Target, a DUF2249 domain-containing protein from Halorussus: MTGQTLDLRDVPPPERHPKVFDAFDELDSGEALTLVNDHDPKPLYYQMRTEVESFDADEYVVDKIGPDQFIATLRKE

Starting nanobody binder (numbered sequentially, as is the target): EVQLVESGGGVVQPGGSLRLSCVASRINIRNHLMAWYRQTPGNQRDWLATILGNGSTSYADSVKGRFTVSRDNAKNTVYLQMNSLRPEDTALYYCRDFANNYWGQGTLVTVSS

Backbone model:
Amino acid sequence: MTGQTLDLRDVPPPERHPKVFDAFDELDSGEALTLVNDHDPKPLYYQMRTEVESFDADEYVVDKIGPDQFIATLRKE
Amino acid sequence: EVQLVESGGGVVQPGGSLRLSCVASRINIRNHLMAWYRQTPGNQRDWLATILGNGSTSYADSVKGRFTVSRDNAKNTVYLQMNSLRPEDTALYYCRDFANNYWGQGTLVTVSS
Repeated sequence: MTGQTLDLRDVPPPERHPKVFDAFDELDSGEALTLVNDHDPKPLYYQMRTEVESFDADEYVVDKIGPDQFIATLRKE
Repeated sequence: EVQLVESGGGVVQPGGSLRLSCVASRINIRNHLMAWYRQTPGNQRDWLATILGNGSTSYADSVKGRFTVSRDNAKNTVYLQMNSLRPEDTALYYCRDFANNYWGQGTLVTVSS
């Protein structure tokens, strides 16, 4: 039920994925991390799906809410 | 059961103001990304405004300068202040919790010319 939000638009690109992984690792089971990004985070999704066993890929949600604004939700099993 | 309940809708004249509230029950939304949407019959829900856990806000061009989203964590509530209302703002207004992908049931705003 607890949510955490990470706005990646203020984060330099090379630091974005590591920052997501660190934040996701701190979640408890059943919790979710919500991301704000300026691109479709599809590469991040594939990396998470491949490398993070606790990532619930079936519950992944992404919404485009503007030409350069995407919101994604990553849930931990 | 978890609920988001919107309130504050009503009938208002063009140029008027309304403040909508979205109260969460059975969850704490303090750090959640929360957003307001609206919907007219036969159309998809349109994004209006977003407020992040740290208080940062963003707005759709159609409402920028007229609508202000805010939050009161002590009351587990998010607000939408709507000023300079136009007939085009007539819609059902929804609150959304992105952390849990929950939606409220909506509150109706009617702006009559």

All structures here are predicted, and every verdict on binding is computed from their interfaces rather than measured.

## Trial 1

Q: In the binder's CDR2, S56 has no steady target contact and S58 hydrogen-bonds to target Q69. Is S56R+S58D predicted to give the target a stronger partner than the starting design?

A: Yes, a far stronger predicted partner, which becomes the running best. R56 forms salt bridges with target D7 and D10, and D58 with target R9. Matching these charges probably outweighs placing R56 near the like-charged R9, though this trial cannot divide the credit between the swaps.

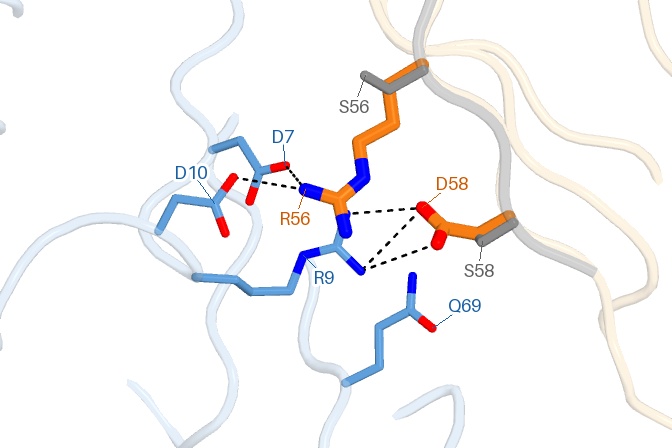
S56R+S58D near target D7, R9, D10 and Q69, with old side chains gray, new ones orange and target residues blue. Only one of the repeated predictions is pictured each time, with dashes for its possible hydrogen bonds; the discussion ignores those that don't recur across predictions.

## Trial 2

Q: F98, in CDR3, rests against target I71 and makes a backbone hydrogen bond to target T73. Is F98Y expected to be a favourable change for binding?

A: Yes, the prediction is favourable, and F98Y joins the running best. Y98 keeps those contacts, adds packing against target T34 and D63, and hydrogen-bonds to D63. Tyrosine probably suits this partly polar spot because it retains the aromatic ring while adding a hydroxyl.

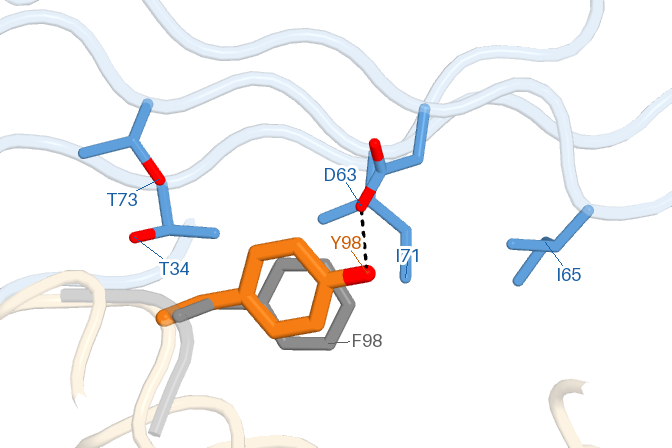
F98Y with target T34, D63, I65, I71 and T73.

## Trial 3

Q: L33, in CDR1, lies against target T5, T34 and I71, with a backbone hydrogen bond to T5. Binder Y98 contacts target T34, D63, I71 and T73. Does L33F+Y98R improve or worsen predicted binding?

A: It greatly worsens predicted binding, so neither swap is kept. The binder cannot be placed reliably, leaving its new contacts unknown. Extra bulk at 33 or a charge replacing the ring at 98 could each disturb the packing around target I71.

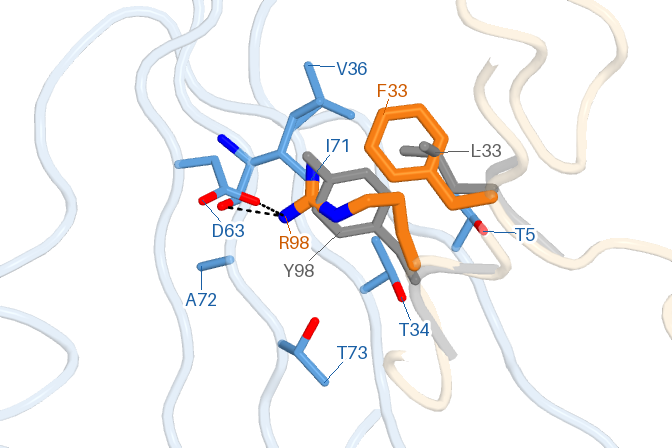
L33F+Y98R among target residues including T5, T34, D63, I71 and T73.

## Trial 4

Q: The running best still has L33 against target T5, T34 and I71. What does L33F alone do to predicted affinity?

A: It lowers predicted affinity sharply, and L33 stays. F33 touches target T5, T34, L35 and V36 but not I71. The backbone hydrogen bonds from binder positions 31 and 33 to target T5 disappear, as do binder H32's contacts with target G3. The larger ring seems to push CDR1 away from this strand, and it does harm even without Y98R.

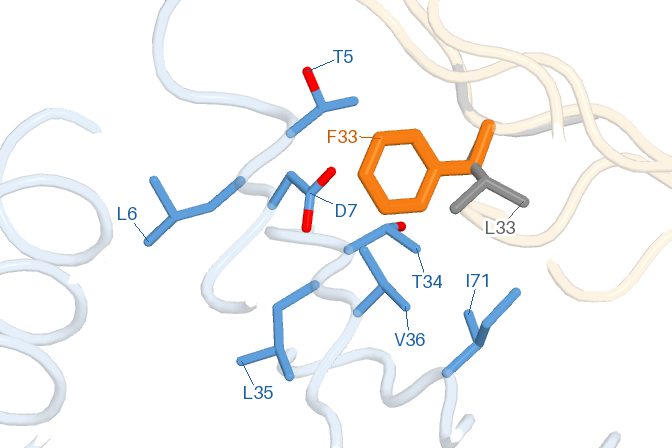
L33F with target residues including T5, T34, L35, V36 and I71.

## Trial 5

Q: R96, in CDR3, forms a salt bridge with target D63. Indicate whether R96E raises, lowers or preserves modelled binding.

A: It lowers modelled binding by a wide margin, so R96 remains. E96 finds no steady partner. Binder L33 slips off target T5 and T34, and binder L52 off T5, although binder R56 gains packing against target R9. Reversing the charge probably turns attraction to D63 into repulsion and unsettles the wider interface.

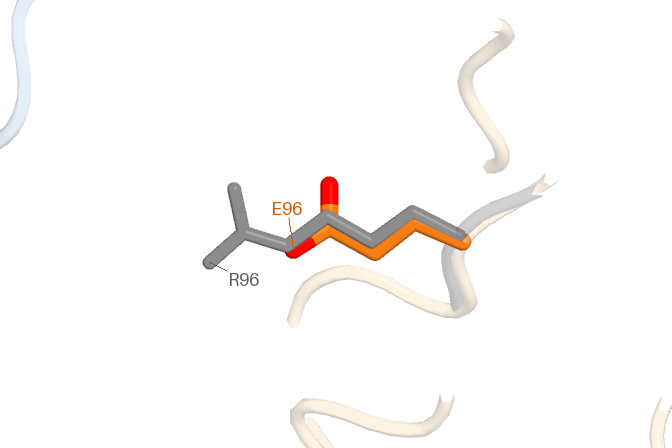
R96E, with the old binder laid onto the new pose and no target residue close enough to be drawn.

## Trial 6

Q: L52, in CDR2, sits against target T5, D7 and V36, while N100, in CDR3, only grazes target R75. Is L52Y+N100R predicted to give the target a stronger partner than the running best?

A: No, a far weaker predicted partner, and the pair is dropped. The modelled complex is too uncertain for contacts to explain why. Tyrosine might crowd the site, or arginine might repel target R75, but their effects cannot be separated.

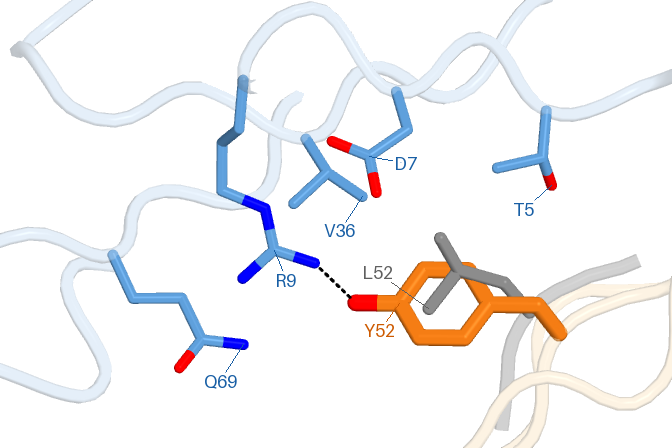
The L52Y swap with target T5, D7, R9, V36 and Q69.

## Trial 7

Q: Binder D58 pairs with target R9 and both touches and hydrogen-bonds to target Q69. Binder Y98 meets target T34, D63, I71 and T73. Is D58Y+Y98L expected to be favourable for binding?

A: No, the prediction is strongly unfavourable, and the running best stands. No dependable arrangement of the complex emerges. Losing the negative charge at 58, the aromatic ring at 98, or both may be responsible.

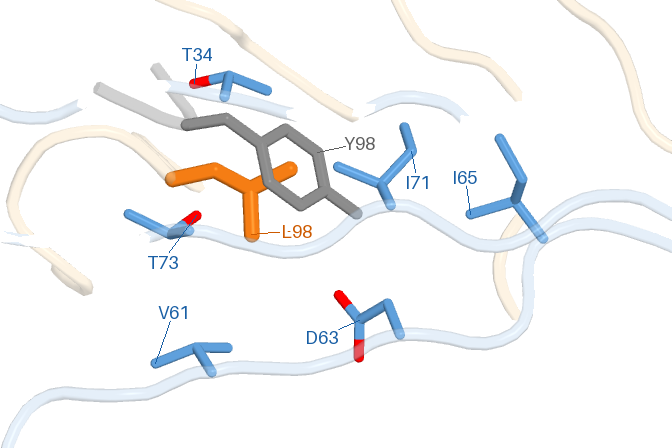
The Y98L swap with target T34, V61, D63, I65, I71 and T73.

## Trial 8

Q: Binder L52 offers a nonpolar surface to target T5, D7 and V36. Does L52R improve or worsen predicted binding?

A: It makes predicted binding much worse, so L52 stays. R52 still touches target D7 and gains salt bridges with D7 and D10, but leaves T5 and V36. Binder N31 loses its hydrogen bond to target T5, L33 its packing there, and Y98 its hydrogen bond to target D63. Binder R56 already engages D7 and D10, so another arginine probably adds little while disturbing the fit elsewhere.

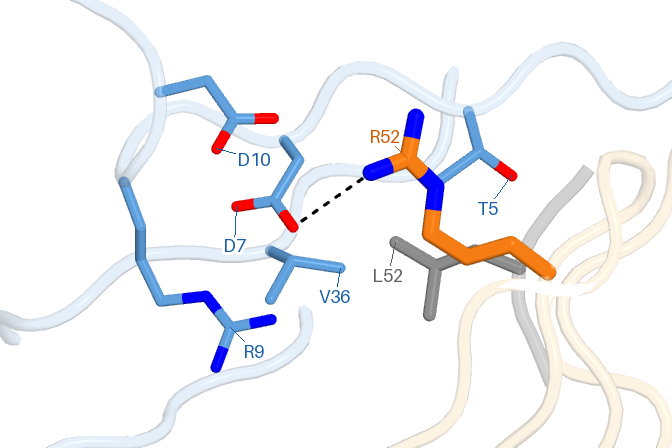
L52R with target T5, D7, R9, D10 and V36.

## Trial 9

Q: Binder R56 makes salt bridges with target D7 and D10, while binder D58 engages target R9 and Q69. What does R56S+D58S do to computed affinity?

A: It lowers computed affinity steeply, and the charged pair is retained. S56 has no lasting contact, and S58 keeps only a hydrogen bond to target Q69. Small, neutral serines apparently cannot replace the salt bridges, even with Y98 present in the binder.

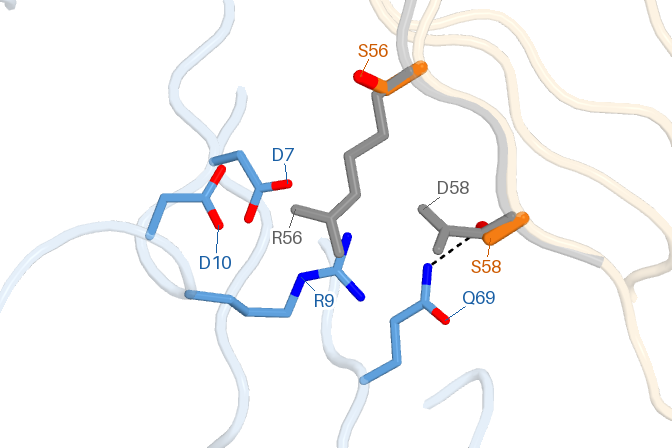
R56S+D58S with target D7, R9, D10 and Q69.

## Trial 10

Q: Binder D58 has a salt bridge to target R9, plus packing and a hydrogen bond with target Q69. Indicate whether D58N raises, lowers or preserves predicted binding.

A: It lowers predicted binding greatly, so D58 remains. N58 hydrogen-bonds to target R9 and still touches Q69. Farther away, binder Y98 loses its hydrogen bond to target D63, and binder N101 leaves target V61. Asparagine is close to aspartate in size and shape, which suggests that the negative charge itself matters.

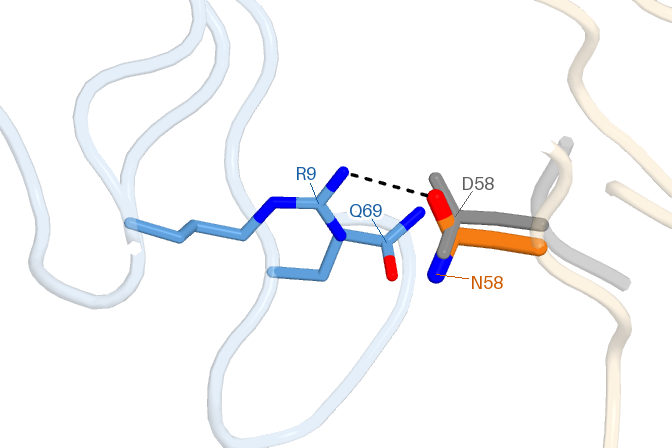
D58N with target R9 and Q69.

## Trial 11

Q: Binder L52 touches target T5, D7 and V36. Is L52I predicted to give the target a stronger partner than the running best?

A: No, the predicted partner is about equivalent, and the running best keeps leucine. I52 lies against target T5 and D7 but no longer meets V36. Set beside the arginine result, this suggests that the position tolerates a change in branching if the side chain stays nonpolar and similar in size.

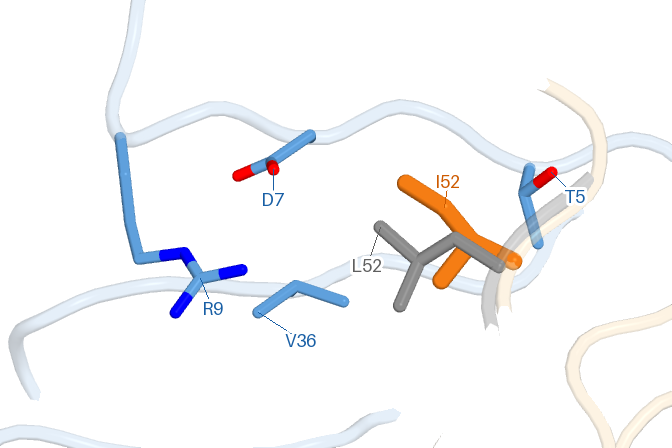
L52I with target T5, D7, R9 and V36.

## Trial 12

Q: Binder R56 pairs with target D7 and D10 but also sits near the positive target R9. Is R56W expected to be a favourable change for binding?

A: No, it is predicted to be highly unfavourable, and R56 stays. Despite its size, W56 makes no consistent target contact. Any relief from repulsion by target R9 seems outweighed by the lost salt bridges, and a bulky, neutral ring is probably a poor match for this charged patch.

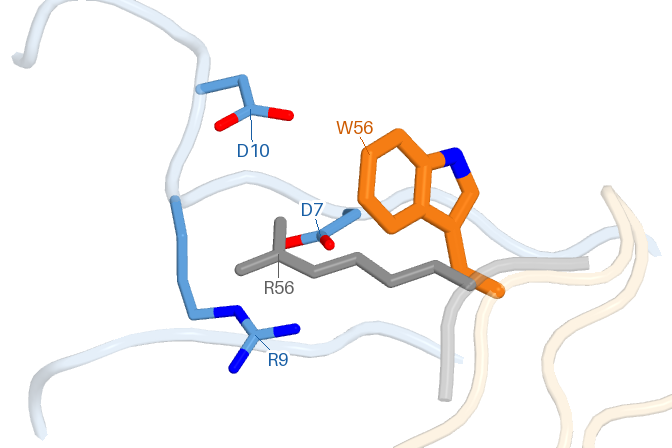
R56W with target D7, R9 and D10.

## Trial 13

Q: Binder R96 and Y98 both engage target D63, and Y98 also contacts target T34, I71 and T73. Does R96T+Y98F improve or worsen modelled binding?

A: It worsens modelled binding severely, and neither swap is carried forward. T96 has no steady contact, while F98 lies against target V61, D63, I71 and A72 without the former hydrogen bonds. Binder Y37 gains a hydrogen bond to D63, but binder N31 and H32 lose theirs to target T5 and G3, and binder N101 leaves V61. Losing the salt bridge at 96 plausibly adds to the cost of undoing F98Y, though the shares are unknown.

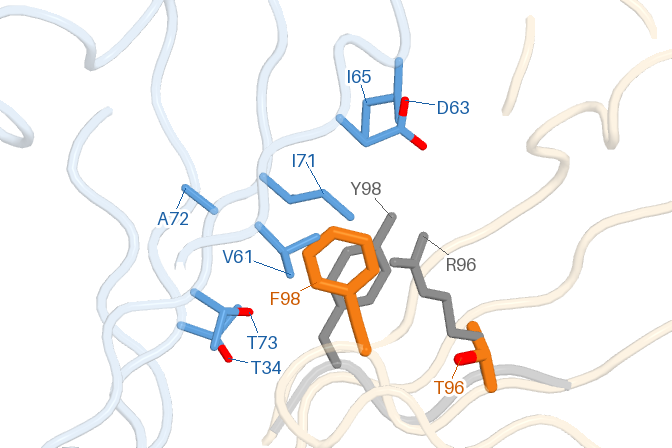
R96T+Y98F among target residues including V61, D63, I71, A72 and T73.

## Trial 14

Q: G53, in CDR2, only brushes target T5. What does G53P do to predicted affinity?

A: It raises predicted affinity, and G53P enters the running best. P53 settles against target T5, where binder L33 and L52 give up their packing. L33 gains target V36 and the binder's framework W47 gains target Q69, while binder H32 stops packing against target G3. Proline supplies a small nonpolar surface that glycine lacks, and its restricted backbone may also steady the loop.

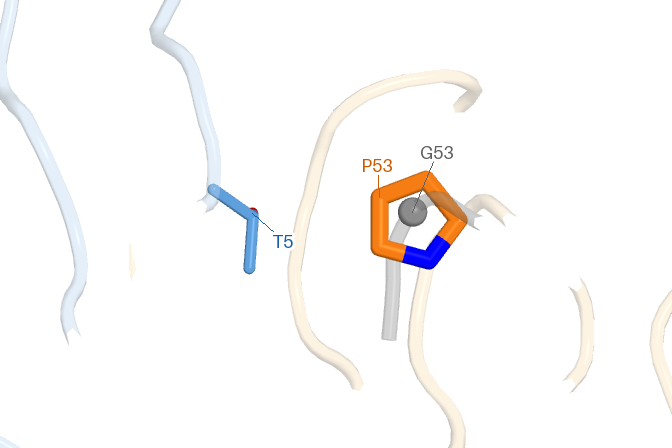
G53P with target T5.

## Trial 15

Q: With P53 in place, binder R56 still bridges to target D7 and D10, close to target R9. Indicate whether R56S raises, lowers or preserves computed binding.

A: It lowers computed binding, so R56 is kept. S56 makes no stable contact. Binder D58 picks up a hydrogen bond to target Q69, and binder W47 loses touch with Q69. Since D58 is retained this time, the drop suggests that the arginine's salt bridges contribute in their own right.

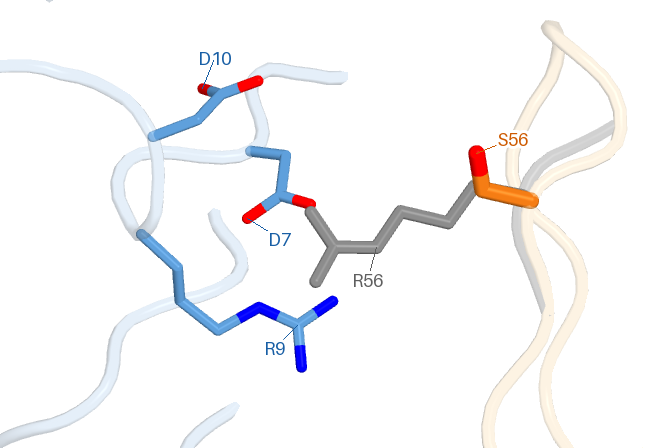
R56S with target D7, R9 and D10.

## Trial 16

Q: In the current model, binder Y98 rests on target I71 and makes a backbone hydrogen bond to target T73. Is Y98N predicted to give the target a stronger partner than the running best?

A: No, a much weaker predicted partner, and Y98 stays. N98 keeps the backbone bond but loses I71. Binder L52 replaces L33 against target V36, and at target Q69 binder D58 gains a hydrogen bond as W47 loses contact. The small, polar side chain probably cannot reproduce the ring's packing.

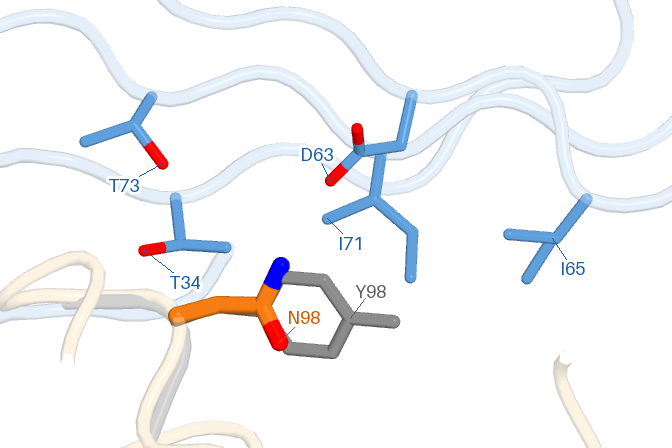
Y98N with target T34, D63, I65, I71 and T73.

## What this target wants

The overall best design comes from trial 14 and carries G53P+S56R+S58D+F98Y. Its predicted binding is far better than that of the starting design, and its interface is modelled with confidence.

Final sequence: EVQLVESGGGVVQPGGSLRLSCVASRINIRNHLMAWYRQTPGNQRDWLATILPNGRTDYADSVKGRFTVSRDNAKNTVYLQMNSLRPEDTALYYCRDYANNYWGQGTLVTVSS

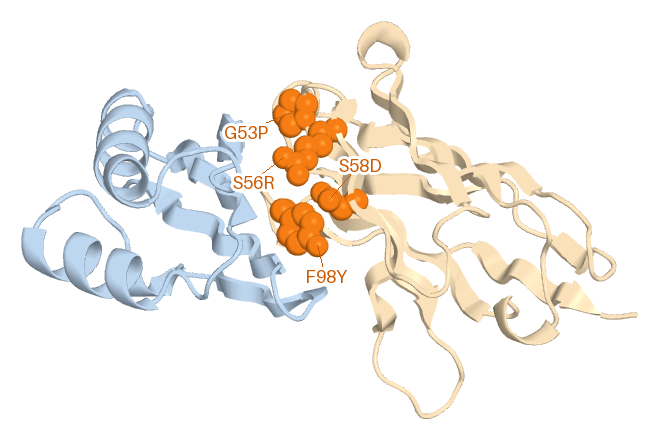
The whole final complex, with the target pale blue, the binder pale orange and the side chains of G53P+S56R+S58D+F98Y as orange spheres.

The predictions favour a binder that packs closely against the target's strands and complements the charges around them. That means arginine at binder 56 for target D7 and D10, aspartate at binder 58 for target R9, and arginine at binder 96 for target D63.

For packing, they favour leucine at binder 33 against target T34, V36 and I71, leucine or isoleucine at binder 52 beside target D7, and proline at binder 53 against target T5. Binder 98 does best with an aromatic ring on target I71. Tyrosine is preferred to phenylalanine, although its hydrogen bond to target D63 is not seen in the final model. Binder W47 also covers target I65 and Q69, and backbone hydrogen bonds link binder N31 and L33 to target T5, Y98 to target T73, and A99 to target R75.

The predictions argue against removing the charge at binder 56 or 58, reversing it at 96, enlarging 33 to phenylalanine, or trading the ring at 98 for a small polar group. They also disfavour arginine at 52, where new salt bridges come at the expense of existing packing and hydrogen bonds.